Engineer: This site on a YfiR family protein from Flavobacteriales sets greasy helical surfaces beside a polar loop and several basic side chains. How does an antibody Fv satisfy them together?

Target: MYNKFKISFLLGLVILFKSSITFSQMDPAKALKMKMKGMYLYQFAKNVYWPSDYNTGDFSVGIFGSKDLFNLLNTTFKDKVTGSQKIVWDFYETASDIKDCHLLFVCKEETNMISKVTKLIKQKTLLVTELADISNSSSSMINLLYVNSRLRYQLNKSESEKNNFKFKQKFADLAYSKI

Starting Fv: VH: QVQLVQSGAEVKKPGSSVKVSCKASGYTFTDYNIHWVRQAPGQGLEWIGYIYPGTGTTEYNQKFKDKATITADESTNTAYMELSSLRSEDTAVYYCAREENFVIYWGQGTLVTVSS VL: DIQMTQSPSTLSASVGDRVTITCSASSSNFLIHWYQQKPGKAPKLLIYTIEFLASGVPARFSGSGSGTEFTLTISSLQPDDFATYYCHQERRNSLTFGQGTKVEVK

Predicted complex (target, then binder):
Amino acid sequence: MYNKFKISFLLGLVILFKSSITFSQMDPAKALKMKMKGMYLYQFAKNVYWPSDYNTGDFSVGIFGSKDLFNLLNTTFKDKVTGSQKIVWDFYETASDIKDCHLLFVCKEETNMISKVTKLIKQKTLLVTELADISNSSSSMINLLYVNSRLRYQLNKSESEKNNFKFKQKFADLAYSKI
Amino acid sequence: QVQLVQSGAEVKKPGSSVKVSCKASGYTFTDYNIHWVRQAPGQGLEWIGYIYPGTGTTEYNQKFKDKATITADESTNTAYMELSSLRSEDTAVYYCAREENFVIYWGQGTLVTVSS
Amino acid sequence: DIQMTQSPSTLSASVGDRVTITCSASSSNFLIHWYQQKPGKAPKLLIYTIEFLASGVPARFSGSGSGTEFTLTISSLQPDDFATYYCHQERRNSLTFGQGTKVEVK
Repeated sequence: MYNKFKISFLLGLVILFKSSITFSQMDPAKALKMKMKGMYLYQFAKNVYWPSDYNTGDFSVGIFGSKDLFNLLNTTFKDKVTGSQKIVWDFYETASDIKDCHLLFVCKEETNMISKVTKLIKQKTLLVTELADISNSSSSMINLLYVNSRLRYQLNKSESEKNNFKFKQKFADLAYSKI
Repeated sequence: QVQLVQSGAEVKKPGSSVKVSCKASGYTFTDYNIHWVRQAPGQGLEWIGYIYPGTGTTEYNQKFKDKATITADESTNTAYMELSSLRSEDTAVYYCAREENFVIYWGQGTLVTVSS
Repeated sequence: DIQMTQSPSTLSASVGDRVTITCSASSSNFLIHWYQQKPGKAPKLLIYTIEFLASGVPARFSGSGSGTEFTLTISSLQPDDFATYYCHQERRNSLTFGQGTKVEVK
């Protein structure tokens, strides 16, 4: 009994230390890439003329596909606001988890789900994607991509305007490309 | 760890040229822009231009289009900036810099002095 | 054709002062960064994209602004903060620096 108790305590201690050691130590370069995606999502929230019924309560940004991205954004950007609205970050692991939000980011890992996601959000949500090119989906309104290892964005103005999401002109002028 | 190591200081006569090197290490050289920036004594920072070594694409500040030539050698992971027709106004510290998502990794600077 | 104008060009301050430096861009942008430079050293990133602190930068530094007007604030100036500060803008792969603001001992 004494040896079993000591072995269990030591094993519990080792598991605790291994858990601490194996907690994700995010590579600094990977963390920077995620912070830059968060910065762009934050700027997208601030650079859209939202319909008037979007200007009350919290401003919700959904992250679909990457728990690591969500965790980083939810800590690093937790105090950010757009106008008078607090920005709230939500994580969706599967498409069926997606709830009403103002802005939804479909991570690269879930690009094959964009058609399903589009049906679920029913034109109520600004759709942000991580496609190789924005033309690869007719539903994407903003697309994040890397050009020369720099994160850039593309816009589909006609699709966003169909949903009453209008981009501020100077923000649109900074896009890598527009369709 | 990203490092940019520049060639040593140069003293040049007016009308000559100088070629400053910037050796990169700690990352994939061809994947990132390398910028050149100068700072004359007591003056601010001036952007000269960049190269993307992966394609050899360059862009220049209009002020330097006829002054600077930026190149890269992938085999040695080295970027170069050549300044032609040197004048005393070209006396400055010249920096190379790699940019990734708004984080800039600066070289240590290379002083180019142009005097007769 | 993008211009960045900083104000003031020189600022005399004492340790503990709240320091405010402004930057005006000729065109609206959010890719606005702030750099600190000490004599004989390469510039050091302080703030990226208006308001985000770079790694290892003390919390007394902050950035704000939108459109064409941006501010760097040092809430309580420390001896290490006497330096020249530059705002910097990216646009279509080109870089533009403000003329700098020298913060010096009063």

Analyst: Every structure and outcome here is a computed prediction, with no lab measurement behind it. HC and LC mark the binder's heavy and light chains, each numbered sequentially; unmarked residues are the target's. The parent is the best design so far.

Engineer: What about HC Y32F + HC Y52D + LC E90D? The tyrosines rest on S149 and N148 respectively, and the glutamate forms a salt bridge with R150.

Analyst: Predicted affinity falls. LC D90 pairs with both R150 and R152, but HC D52 only grazes N148. The lost packing may outweigh the added charge pair.

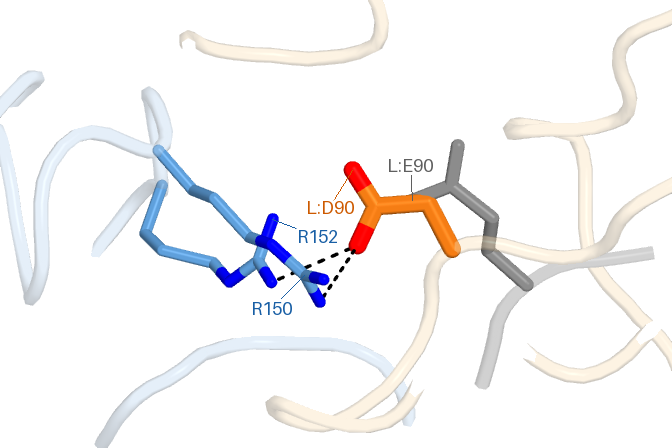
LC E90D beside R150 and R152, with the old side chain gray, the new orange and target residues blue. Dashes in these pictures mark polar contacts in a single prediction; the description keeps to bonds found in a majority of the models.

Engineer: And HC Y52F + LC S28A + LC F30M? HC Y52 touches N148, LC S28 touches K170, and LC F30 nestles among M39, Y40, Q43, Y153, F171 and L174.

Analyst: Predicted affinity is much lower. The other replacements keep their partners, but methionine loses M39, Y40 and L174. A flexible chain probably fills this largely hydrophobic pocket less well than a flat ring.

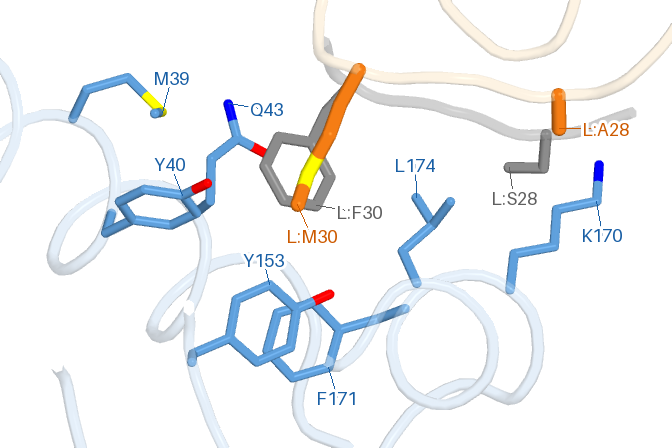
LC F30M + LC S28A with M39, Y40, K170 and L174.

Engineer: Take HC Y52F + LC L31P. The tyrosine lies against N148, while the leucine brushes M39 and Y40.

Analyst: The pair is predicted to destabilize the complex greatly. No reliable pose emerges, so contacts cannot explain it. Proline might distort the loop carrying LC F30.

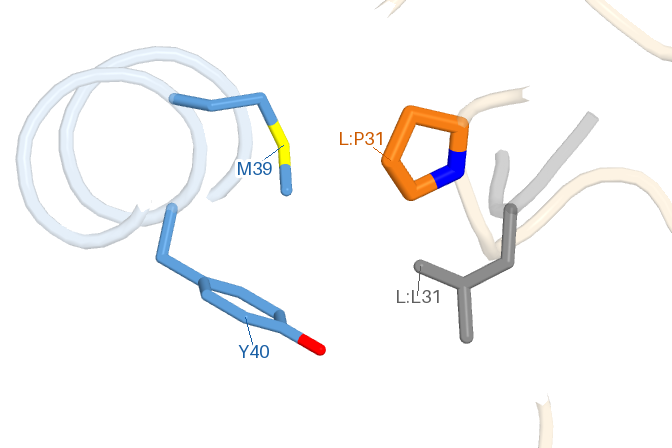
LC L31P near M39 and Y40.

Engineer: How does HC D31E + HC Y32K + HC Y52R fare? The aspartate's backbone hydrogen-bonds to S149, and the tyrosines cover S149 and N148.

Analyst: Predicted affinity falls sharply. HC R52 adds a hydrogen bond to N148, but HC N101 and LC R92 lose theirs to the backbones of L151 and D173. Long charged side chains may fit poorly along this loop.

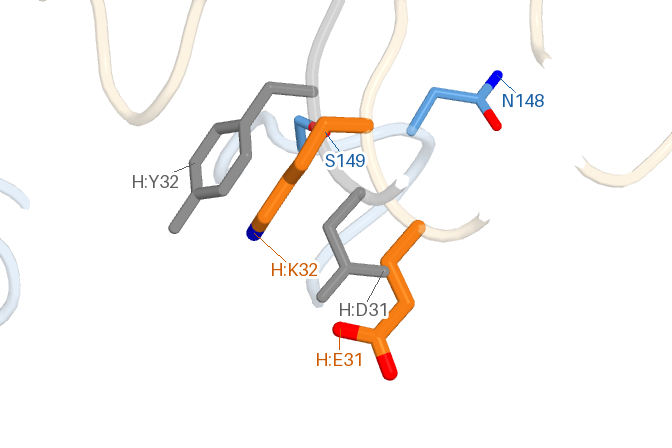
HC Y32K + HC D31E beside N148 and S149.

Engineer: Consider HC N101L + LC E90D + LC N93D. HC N101 touches M36 and bonds to the L151 backbone, LC E90 pairs with R150, and LC N93 hydrogen-bonds to R152.

Analyst: Predicted affinity is lower. Leucine packs more widely, reaching L32 and K33, but its side chain cannot hydrogen-bond. LC D90 bridges both arginines, while LC D93 lets go of R152. The missing bonds plausibly cost more than the packing returns.

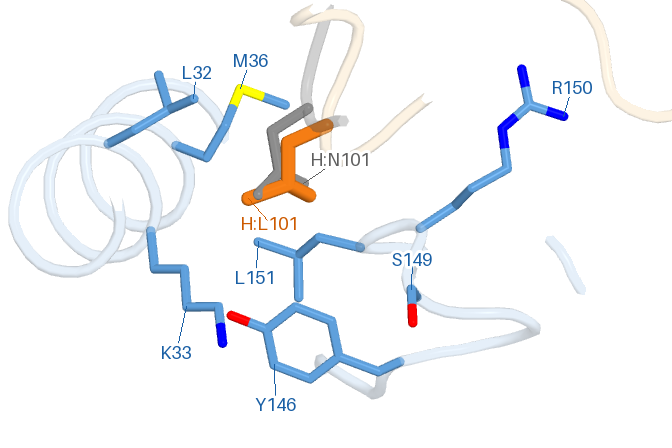
HC N101L among L32, K33, M36 and L151.

Engineer: What of HC N33Q + LC F30L? The asparagine skims N148 and R150; the phenylalanine occupies its pocket.

Analyst: Predicted affinity falls steeply, with no dependable pose to inspect. Leucine is hydrophobic but may lack the ring's reach, though either edit could be responsible.

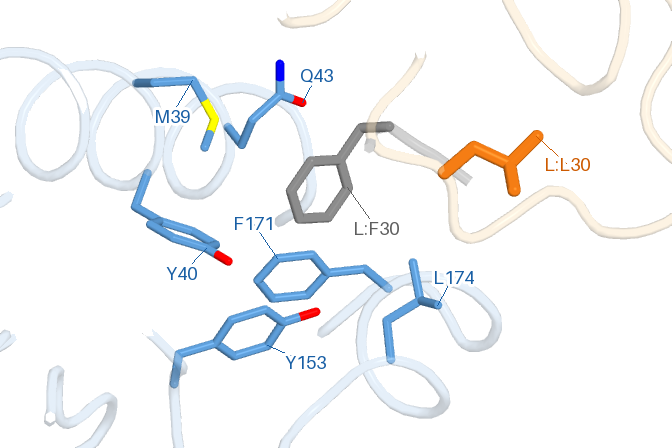
LC F30L laid onto the parent's pose, with Y40, Y153 and F171.

Engineer: And LC S27Q + LC N29I + LC F30W? The serine has no regular partner, the asparagine touches L174, and the phenylalanine spans M39 through to F171.

Analyst: These are predicted to destabilize the complex strongly. Isoleucine leaves L174, and tryptophan misses M39 and F171. The pocket seems to select for shape as well as aromatic character.

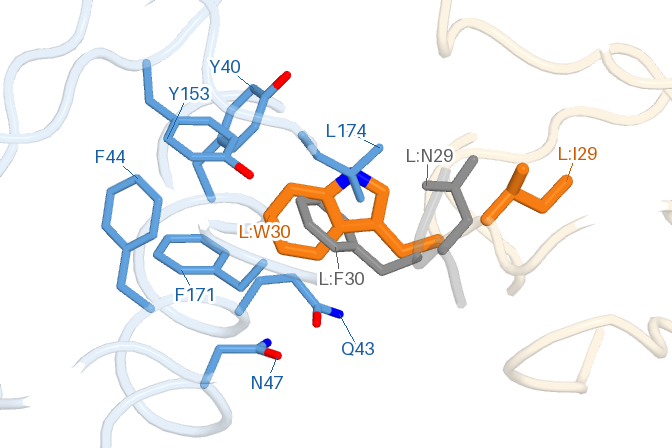
LC F30W + LC N29I with Y40, Q43, Y153 and L174.

Engineer: What about HC T55N + LC F52L + LC R92K? HC T55 has no lasting contact, LC F52 meets M39, Y42, F77 and K80, and LC R92 bonds to the D173 backbone.

Analyst: Predicted affinity rises, and this design becomes the parent. Leucine sits against K35, M39 and F77, and LC E90 gains a salt bridge to R152. HC N55 remains unengaged, and LC K92 merely grazes D173. The smaller leucine may let the light chain settle better, but no edit is isolated.

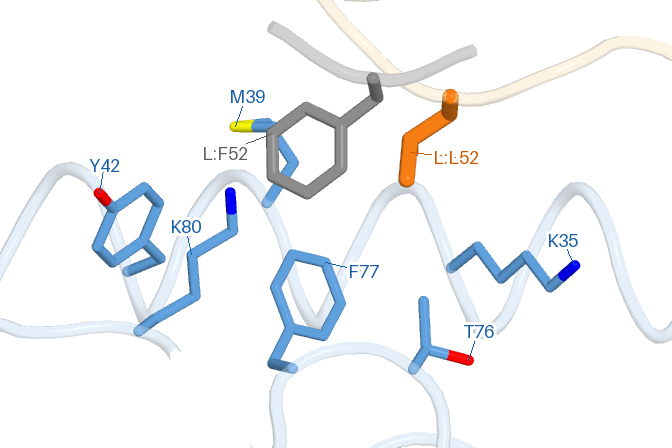
LC F52L among K35, M39, Y42, F77 and K80.

Engineer: Take HC E100R + HC N101Y + LC F30K. The glutamate brushes A29, K33 and S149, the asparagine touches M36 and bonds to the S149 and L151 backbones, and the phenylalanine remains pocketed.

Analyst: Predicted affinity is far lower, and the pose is too uncertain to interpret. Burying lysine's charge would probably be costly, and tyrosine may crowd the loop.

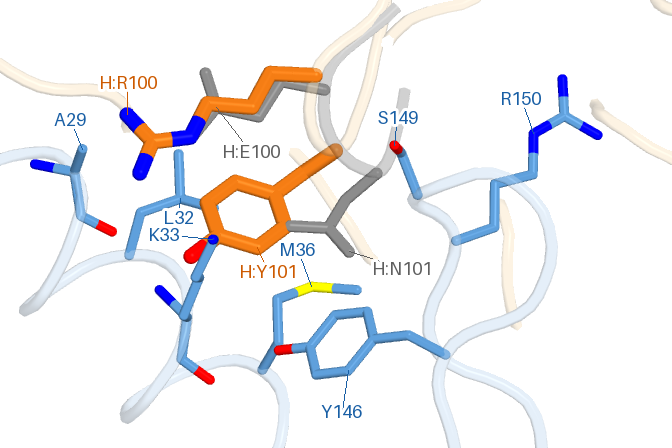
HC N101Y + HC E100R laid onto the parent's pose, near K33, M36 and S149.

Engineer: How about HC D31N + LC S28N + LC F30P? The old residues engage S149, K170 and the Y153 pocket, respectively.

Analyst: Predicted affinity falls a long way. Both asparagines preserve those contacts, but proline reaches only L174. A mostly vacant pocket is the likely cause.

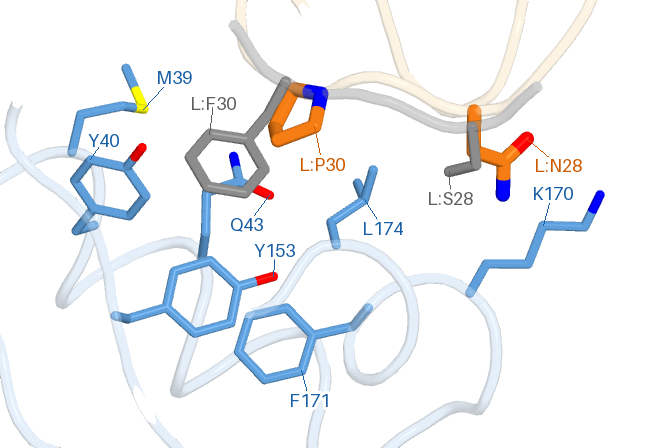
LC F30P + LC S28N with Y40, Y153, K170 and L174.

Engineer: And LC S28N + LC L52Y? The serine rests on K170, the leucine on K35, M39 and F77.

Analyst: Together they are predicted to destabilize the complex severely. Asparagine retains K170, but tyrosine keeps only F77, and LC T49 loses M36. A bulky ring with a polar tip may sit badly on this patch.

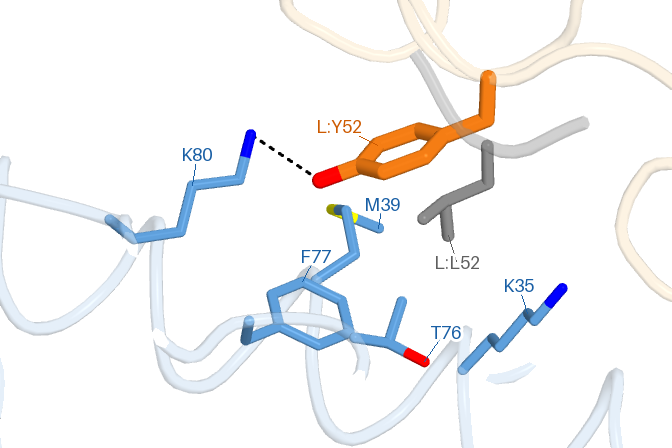
LC L52Y near K35, M39 and F77.

Engineer: Consider LC E90R + LC R91K. The glutamate pairs with R150 and R152, and the arginine leans on L174.

Analyst: Predicted affinity is much lower. The salt bridges vanish, LC R90 puts positive charge beside R150, and LC K91 loses L174. Repulsion replacing attraction probably explains much of it.

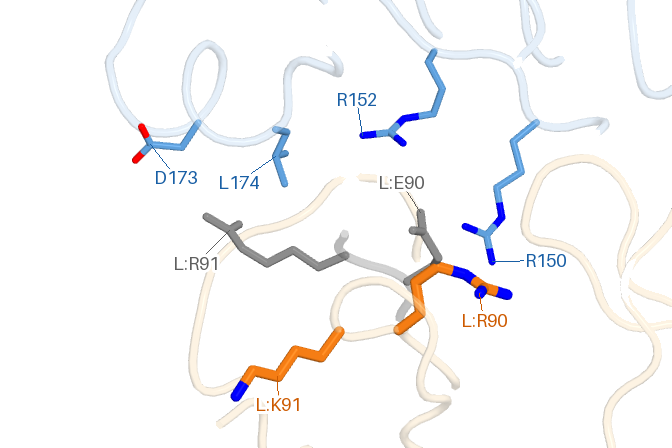
LC E90R + LC R91K beside R150, R152 and L174.

Engineer: What of HC E100L + HC V103I? The glutamate skims A29, K33 and S149; the valine has no steady partner in this parent.

Analyst: The pair is predicted to stabilize the complex and is carried forward. Leucine packs against A29, L32, K33 and S149, while isoleucine makes no lasting contact. HC N33 and HC E99 gain hydrogen bonds to S149 as HC D31 loses its own. Leucine plausibly suits this helical surface better than a carboxylate, though isoleucine could help indirectly.

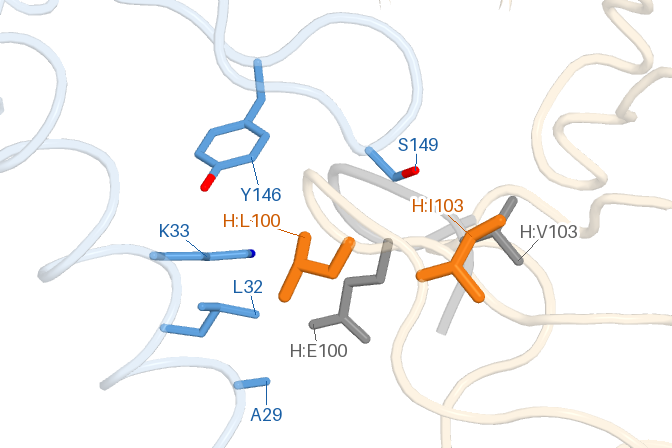
HC E100L + HC V103I with A29, L32, K33 and S149.

Engineer: How does HC F102D + LC N29S + LC N93D fare? HC F102 covers L32 and M36, LC N29 grazes L174, and LC N93 bonds to R152.

Analyst: Predicted affinity falls sharply. HC D102 keeps L32 but loses M36, and LC D93 again drops R152 despite their opposite charges. Stripping water from a carboxylate against a greasy helix is probably expensive.

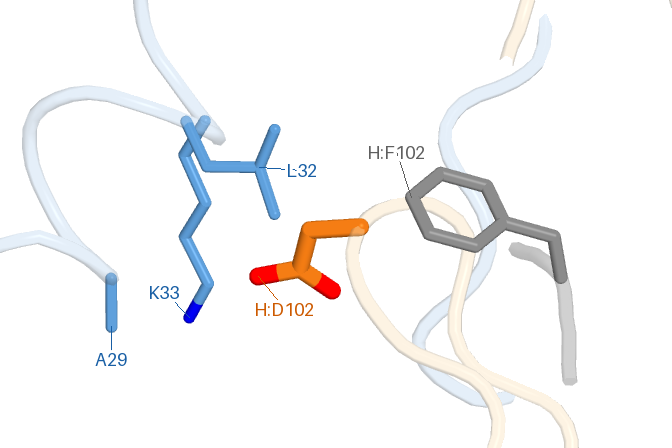
HC F102D near A29, L32 and K33, with the parent laid onto the new pose.

Engineer: And HC L100F + HC N101K + LC S28G? The leucine meets A29, L32, K33 and S149; the asparagine touches M36 and bonds to Y146, S149 and L151; the serine contacts K170.

Analyst: Predicted affinity is far lower. Without a trustworthy pose the cause stays open, but larger side chains might disrupt the hydrogen bonding around HC N101.

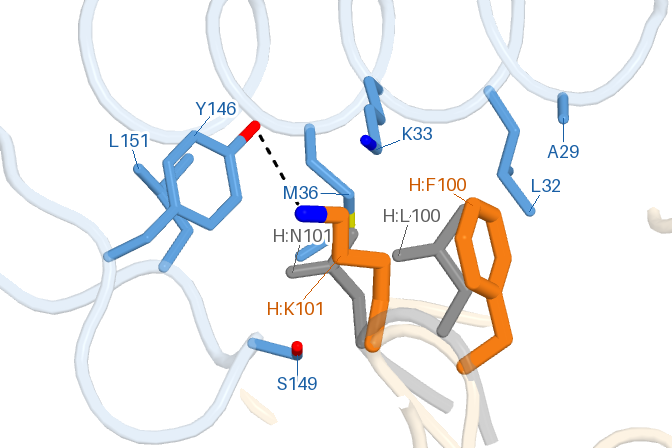
HC N101K + HC L100F among L32, M36, Y146 and L151.

Engineer: Which design comes out best?

Analyst: The one carrying HC T55N + HC E100L + HC V103I + LC F52L + LC R92K. Its predicted affinity is far higher than the starting design's, and its interface is confidently modelled.

Final Fv: VH: QVQLVQSGAEVKKPGSSVKVSCKASGYTFTDYNIHWVRQAPGQGLEWIGYIYPGNGTTEYNQKFKDKATITADESTNTAYMELSSLRSEDTAVYYCARELNFIIYWGQGTLVTVSS VL: DIQMTQSPSTLSASVGDRVTITCSASSSNFLIHWYQQKPGKAPKLLIYTIELLASGVPARFSGSGSGTEFTLTISSLQPDDFATYYCHQERKNSLTFGQGTKVEVK

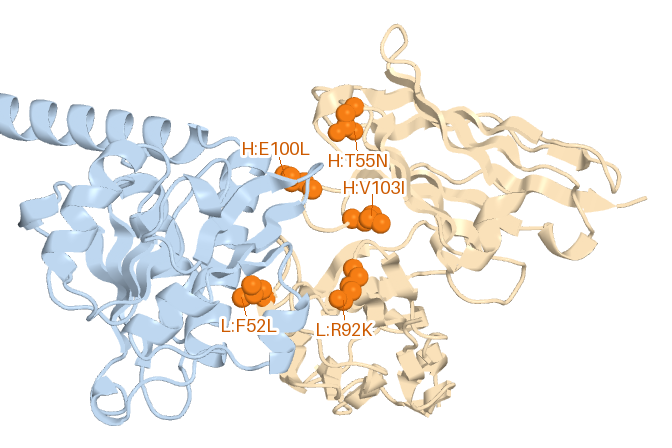
The final complex, target pale blue and binder pale orange, with side chains that differ from the start as orange spheres.

Engineer: So what does this target want?

Analyst: The predictions favor well-fitted hydrophobic side chains on the helices: LC F30 in the pocket around Y40, Y153 and F171, LC L52 on M39 and F77, and HC L100 and HC F102 around L32. Polar regions call for precise partners: HC N101 for Y146 and the S149 and L151 backbones, neutral LC N93 for R152, and acidic LC E90 and HC E99 for R150. LC E51 similarly pairs with K80.

They disfavor reshaping LC F30, replacing HC N101, putting charge on greasy patches, and bringing positive charge near R150. Because the edits come in groups, each single-position preference remains an inference.